Student: The target is a DUF4160 domain-containing protein from Rhodospirillales: MPTIEDFGSFKIYMYFGDHNPPHIHVIGADFAAKIRLLDAEVFAGKLPGKIGKQACAYVVTHKDRLMAIWQDYNG

The starting design is a 91-residue minibinder: DVFTEKQLKEVERKVKKLFKKYGVKLSKVLFVVDGNELSVYVFDKKGNHVAFLVIKERIDGKDVLEIIMDVFGIDLDLAEEVREILEKILQ

Predicted starting complex, target first:
């Protein structure tokens, strides 16, 4: 299952067979974006301000675990 | 080549109609533009995430569509029709 975490108003996804660099997808009701794992920056798409801060903070907090999942899915 | 909001809304409408033709009712289609790459996130009527597609680099004037994830096995005819919709709107 591609869902990594469910925040209610948005979900964090990671897919098998996705392309580098290591990243997650943040998807909500009418928005989607990609956040790079190494620097926790949105590099594609746009997020509402509060959701963007929450998603980027999630990446900072869980970077090692997310990188491990990335390697398992795409390594 | 950046896609406009009008182009993406037209793509969404056509993709919804196309999936319905193949028996899949969609609630939404979301897009992320990343350079020359377009990510397409597909959700069914119940809000389930059912497909993730990427359209990238053209070959012989045609974009290449990559299916990263689908839960219902998108067949080759549906995939080609999605690619054709995007090509037409980009032209």
């Amino acid at each position: 299952m591609p869902t990594i975490e469910d925040f209610g108003s948005f979900k964090i996804y990671m897919y098998f067979g996705d392309h580098n660099p290591p990243h997650i997808h943040v998807i909500g009701a009418d928005f989607a974006a990609k956040i790079r794992l190494l620097d926790a920056e949105v590099f594609a798409g746009k997020l509402p301000g509060k959701i963007g801060k929450q998603a980027c903070a999630y990446v900072v907090t869980h970077k090692d675990r997310l990188m491990a999942i990335w390697q398992d899915y795409n390594g | 080549d950046v896609f406009t909001e009008k182009q993406l809304k037209e793509v969404e409408r056509k993709v919804k109609k196309l999936f319905k033709k193949y028996g899949v009712k969609l609630s939404k289609v979301l897009f992320v533009v990343d350079g020359n790459e377009l990510s397409v996130y597909v959700f069914d009527k119940k809000g389930n995430h059912v497909a993730f597609l990427v359209i990238k680099e053209r070959i012989d004037g045609k974009d290449v569509l990559e299916i990263i994830m689908d839960v219902f096995g998108i067949d080759l005819d549906l995939a080609e029709e999605v690619r054709e919709i995007l090509e037409k709107i980009l032209q």

How does it sit?

Tutor: All structures and outcomes here are computed, with no experimental confirmation. The binder lays four strands against the target. Its Val32 meets target Ala32, Ala44 and Gly45, its Tyr41 hydrogen-bonds to target His25, and its His49 and Phe52 lie against target Tyr15.

Student: What does V33P+E66T do in the first round?

Tutor: Binder Val33 grazes target Ala44 and Gly45, while Glu66 hydrogen-bonds to target His19. Predicted affinity is essentially unchanged, so neither mutation is kept. Proline makes the same faint contact. Threonine lets go, but binder Glu37 bonds to that histidine, perhaps compensating.

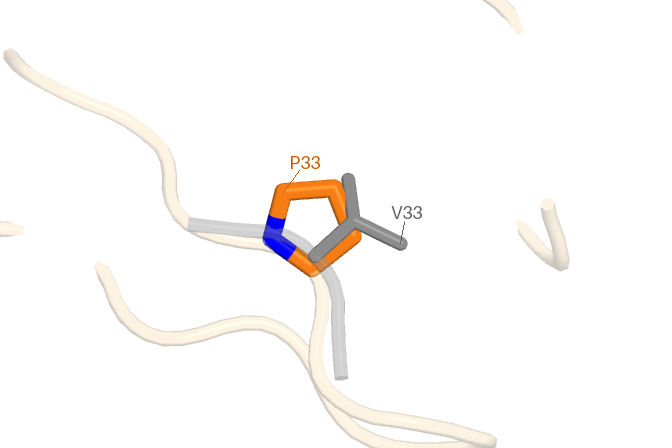
V33P is shown with the old side chain gray and the new one orange; target residues, blue elsewhere, are too distant to draw. Here and below, any dashes link polar atoms that lie close in one sampled model; the text follows the consensus of the predictions, so the two can differ.

Student: And L30Y+V32W?

Tutor: Binder Leu30 rests against target Asp30, and Val32 against the target's alanine-glycine patch. Predicted affinity decreases sharply. No reliable binding arrangement emerges, so crowding by the large rings is only a guess.

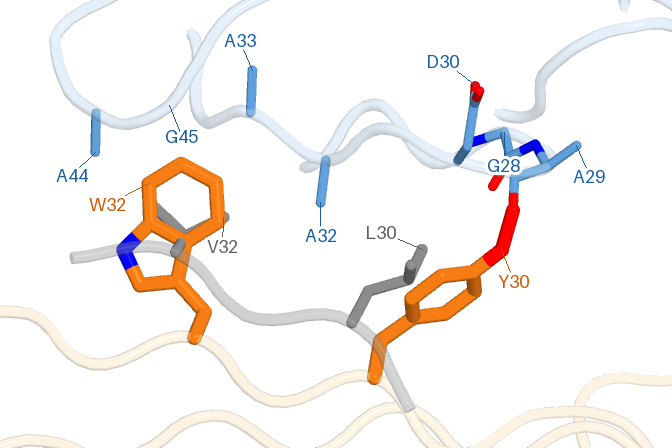
L30Y+V32W is shown with target Asp30, Ala32, Ala44 and Gly45.

Student: What about V32M+F52E?

Tutor: Binder Val32 covers that patch, and Phe52 contacts target Tyr15 and His25. There is a large decrease in predicted affinity, and the binder cannot be placed with confidence. Lengthening the valine or trading a ring for a charge could each be responsible.

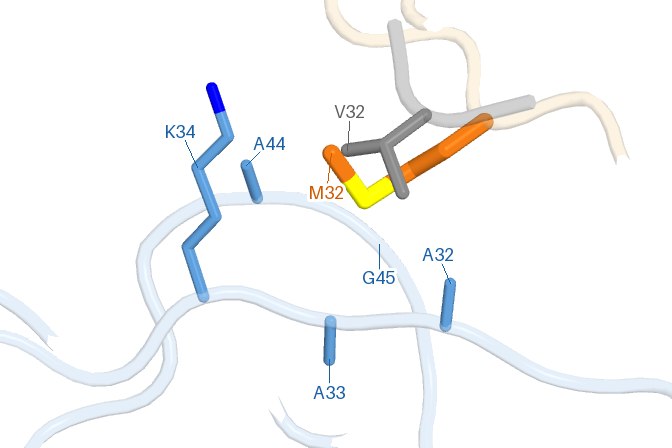
V32M appears beside target Ala32, Lys34, Ala44 and Gly45.

Student: How does L30H+I68T fare?

Tutor: Binder Leu30 touches target Asp30, and Ile68 touches target Tyr15 and Gly17. Predicted affinity holds about level. Histidine reaches target Ile27 and Ala32 and bonds to the Gly28 backbone, but binder Lys28 loses its backbone bonds and Thr68 disengages. Gains and losses may cancel.

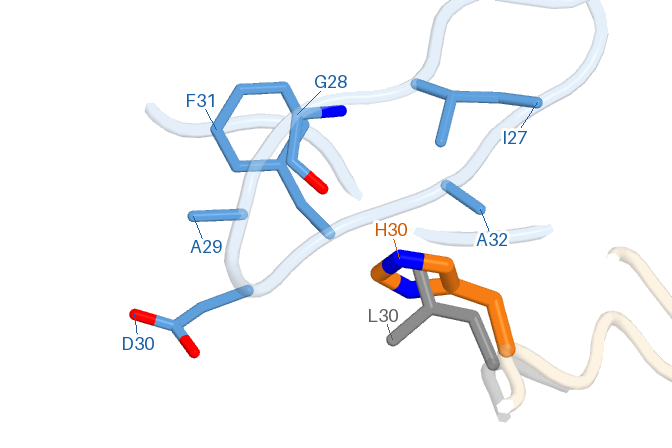
L30H is drawn with target Ile27, Gly28, Asp30 and Ala32.

Student: And L30I+I68V?

Tutor: These alter the same contacts with target Asp30, Tyr15 and Gly17, and predicted affinity hardly moves. Isoleucine adds target Phe31, while valine only brushes Gly17. Both positions seem to allow some variation.

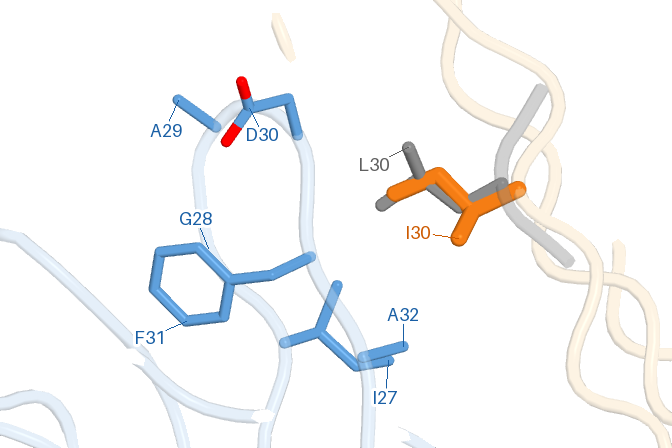
L30I is shown near target Asp30, Phe31 and Ala32.

Student: What happens with V32L+D34M+H49L?

Tutor: Binder Val32 and Asp34 share target Ala44, while His49 contacts target Tyr13 and hydrogen-bonds to Tyr15. Predicted affinity decreases greatly, leaving no trustworthy complex to inspect. Every enlargement of Val32 has accompanied a large loss, suggesting limited room, though none occurs alone.

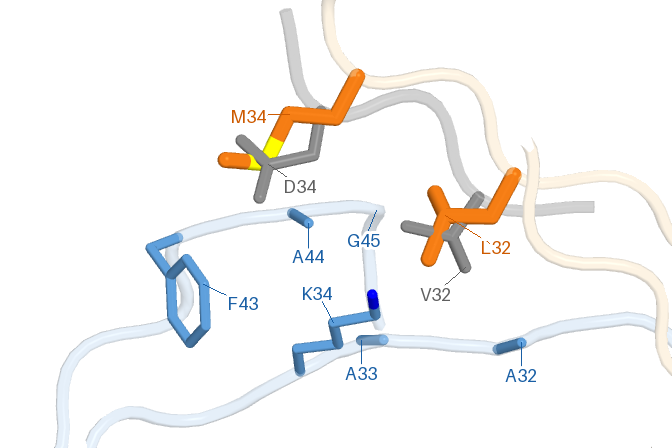
V32L+D34M appears with target Ala32, Lys34, Phe43 and Ala44.

Student: What about K28N+D70N?

Tutor: Binder Lys28 bonds to the backbone of target Gly28 and Ala29, and Asp70 has no stable contact. Predicted affinity increases, making this the running best. Binder Asn28 keeps the Ala29 bond, while Asn70 lies against target Tyr15 and bonds to the Phe16 backbone. Unlike aspartate, an amide can donate a hydrogen bond, which may suit this loop, but either mutation could contribute.

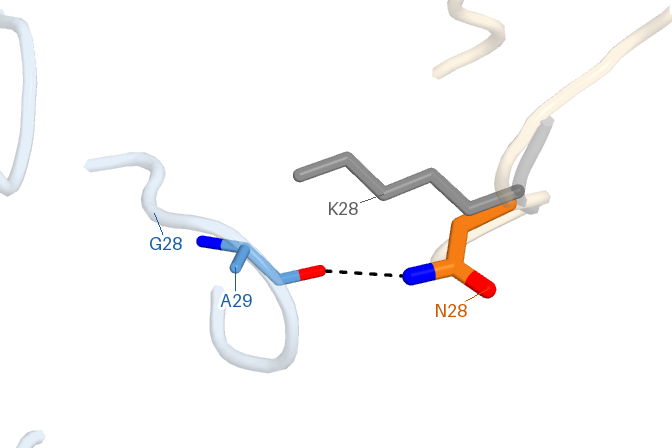
K28N is shown beside target Gly28 and Ala29.

Student: With those carried forward, what does D34R+F72N do?

Tutor: Binder Asp34 touches target Ala44, and Phe72 touches target Pro2 and Tyr15. Predicted affinity stays about the same, so neither is kept. Arginine bonds to the backbone of target Phe43 but approaches target Arg36, where repulsion may offset the gain. Binder Asn72 meets target Met1 instead.

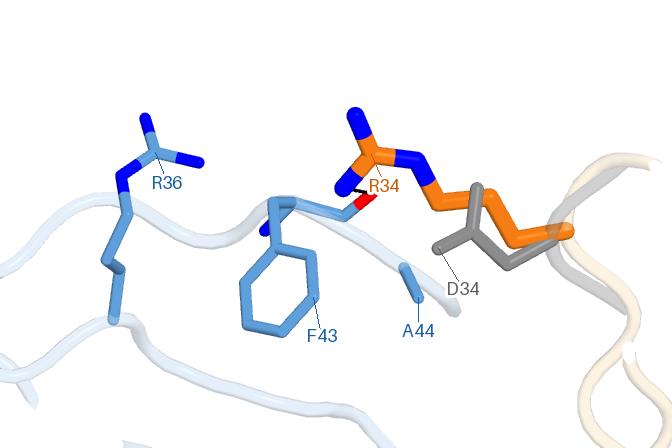
D34R is drawn with target Arg36, Phe43 and Ala44.

Student: And L30V+N70M?

Tutor: Binder Leu30 meets target Asp30, and Asn70 holds target Tyr15 and Phe16. Predicted affinity decreases steeply. Valine adds target Phe31 and Ala32, while methionine stays against Tyr15 without the backbone bond. Losing that bond is a plausible cause.

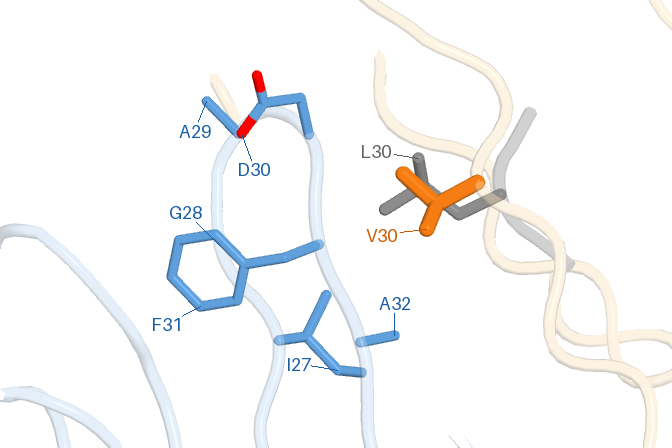
L30V appears near target Asp30, Phe31 and Ala32.

Student: How about L30S+F52R+F72V?

Tutor: In the running best, Leu30 touches target Asp30, Phe52 touches target Tyr15, Asp18 and His25, and Phe72 touches target Pro2 and Tyr15. The decrease in predicted affinity is large. Arginine forms a salt bridge with target Asp18 but nears the target's positive Lys34, while serine and valine largely disengage. Repulsion and lost packing probably outweigh the bridge.

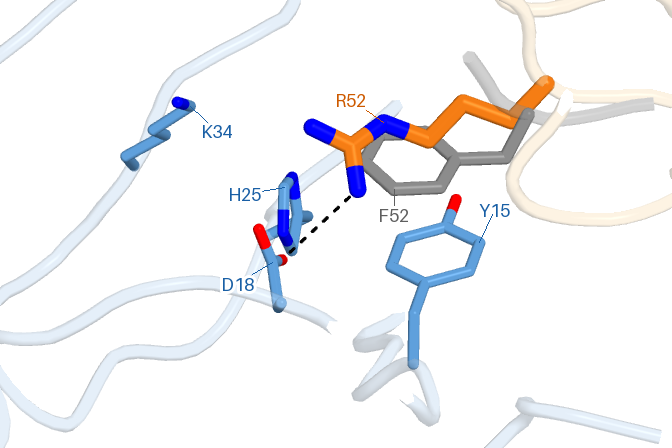
F52R is shown with target Tyr15, Asp18, His25 and Lys34.

Student: What does L30R+F52Y+E66M give?

Tutor: Binder Leu30 and Phe52 start with those same partners, and Glu66 bonds to target His19. Predicted affinity decreases. Arginine bonds to the backbone of target Gly28 and tyrosine to target Asp18, but methionine loses His19 and binder Asn28 loses its backbone bond. The new bonds apparently fail to repay the losses.

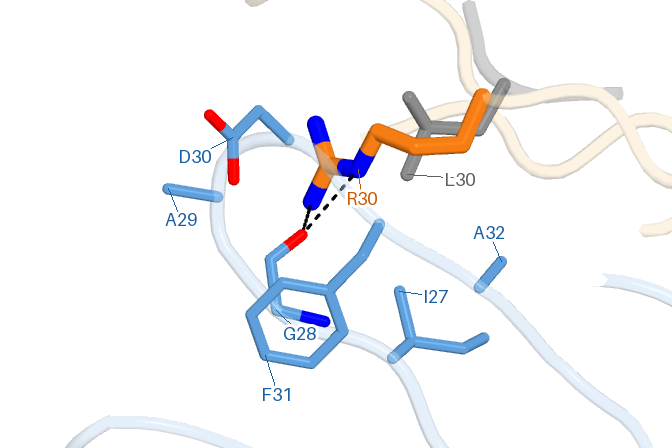
L30R is drawn beside target Gly28, Ala29 and Ala32.

Student: And N28M+N70V?

Tutor: These binder asparagines bond to the target backbone at Ala29 and Phe16, respectively. Replacing them decreases predicted affinity. Methionine still leans on Ala29 and valine skims Phe16, but neither side chain can supply those bonds, which likely matters.

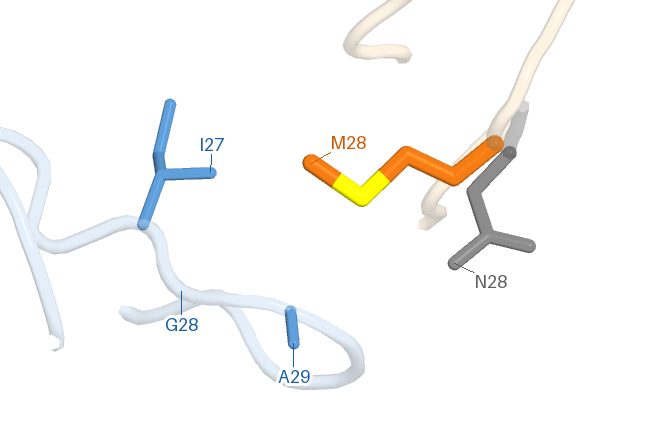
N28M appears with target Ile27, Gly28 and Ala29.

Student: What about F43W+F52Y?

Tutor: Binder Phe43 contacts target Tyr13 and Ile27, and Phe52 contacts target Tyr15, Asp18 and His25. Predicted affinity decreases markedly. Both rings keep their partners, and tyrosine adds a bond to Asp18, yet binder Tyr41 and Asn70 lose target Tyr15. The larger rings may displace their neighbours.

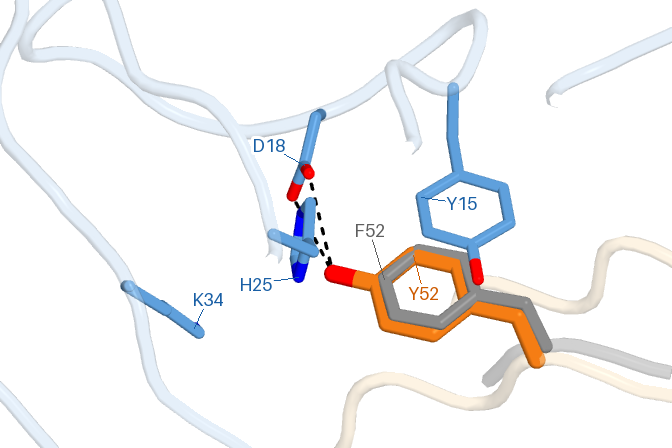
F52Y is shown among target Tyr15, Asp18, His25 and Lys34.

Student: How does S39T+N70D+F72N fare?

Tutor: Binder Ser39 bonds to target Lys34, Asn70 holds target Tyr15 and Phe16, and Phe72 meets target Pro2 and Tyr15. This round brings a large decrease in predicted affinity. Threonine keeps its bond, but the other two now reach only target Met1. Since F72N was tolerated alongside D34R, suspicion falls mainly on N70D.

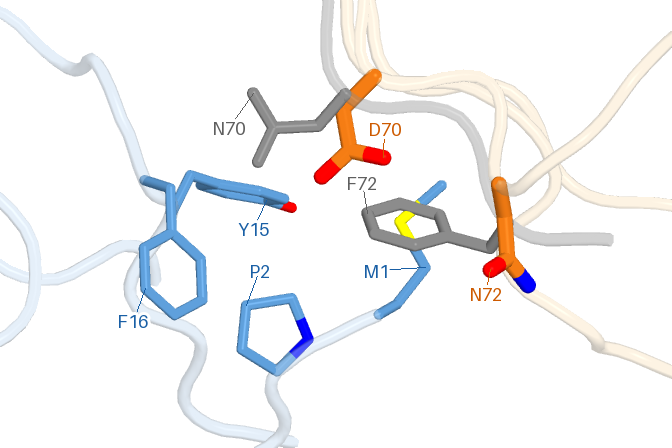
N70D+F72N is drawn with target Met1, Pro2, Tyr15 and Phe16.

Student: And H49I+I68T?

Tutor: Binder His49 contacts target Tyr13 and bonds to Tyr15, while Ile68 touches target Gly17 and His19. Predicted affinity decreases heavily. The new isoleucine meets target Tyr13 and Ile27 but leaves Tyr15, threonine disengages, and binder Asn70 loses its backbone bond. I68T was tolerated alongside L30H, so H49I seems the likelier cause.

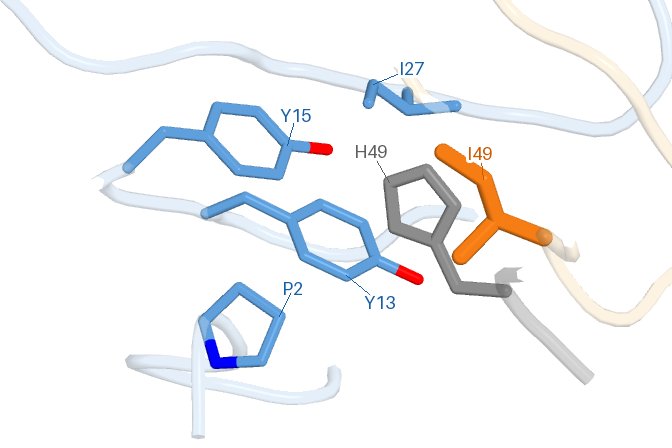
H49I appears beside target Tyr13, Tyr15 and Ile27.

Student: What happens with N28K+I55K+F72Y?

Tutor: Binder Asn28 bonds to target Ala29, Ile55 has no lasting contact, and Phe72 meets target Pro2 and Tyr15. Predicted affinity increases, and all three are kept. Binder Lys28 bonds to the backbone of target Gly28, Lys55 reaches target His19, and Tyr72 keeps the old ring's partners. Binder Asp34 also gains a salt bridge with target Lys34, which loses its bond to binder Ser39. The added contacts may explain the gain, but no single mutation can be credited.

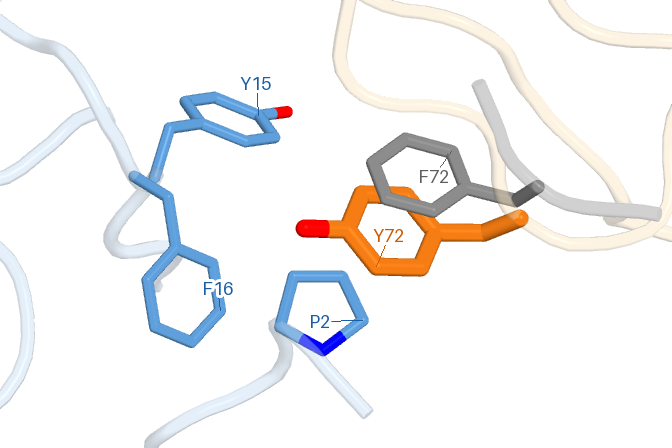
F72Y is shown with target Pro2, Tyr15 and Phe16.

Student: Which design ranks highest overall?

Tutor: That one, which differs from the start by I55K+D70N+F72Y, since position 28 is lysine again. Its predicted affinity is far higher than the start's, and its interface is modelled with confidence: DVFTEKQLKEVERKVKKLFKKYGVKLSKVLFVVDGNELSVYVFDKKGNHVAFLVKKERIDGKDVLEIIMNVYGIDLDLAEEVREILEKILQ

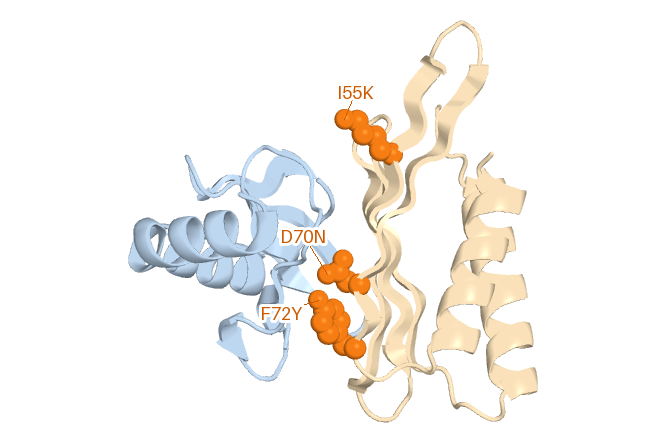
The whole complex shows the target in pale blue and the binder in pale orange, with I55K+D70N+F72Y as orange spheres.

Student: So what does this target want from a binder?

Tutor: The predictions favor surrounding target Tyr15 with binder Tyr41, His49, Asn70 and a ring at 72. Hydrogen bonding appears valuable here, from histidine at 49 to target Tyr15 and from a neutral amide at 70 to the backbone of target Phe16. Along the target's strands, they favor compact binder Val32 against the alanines, Tyr41 bonded to target His25, and binder Phe43 against target Tyr13 and Ile27. In the best model, acidic binder Asp34 and Glu37 pair with target Lys34, and binder Lys55 meets target His19.

Binder positions 30, 66 and 68 tolerate some change. The predictions disfavor enlarging Val32, putting aliphatic side chains at 49 or 70, and making Phe52 charged or hydroxylated, although Phe52 is not among the best design's contacts. Because the mutations always come in groups, each preference remains an inference.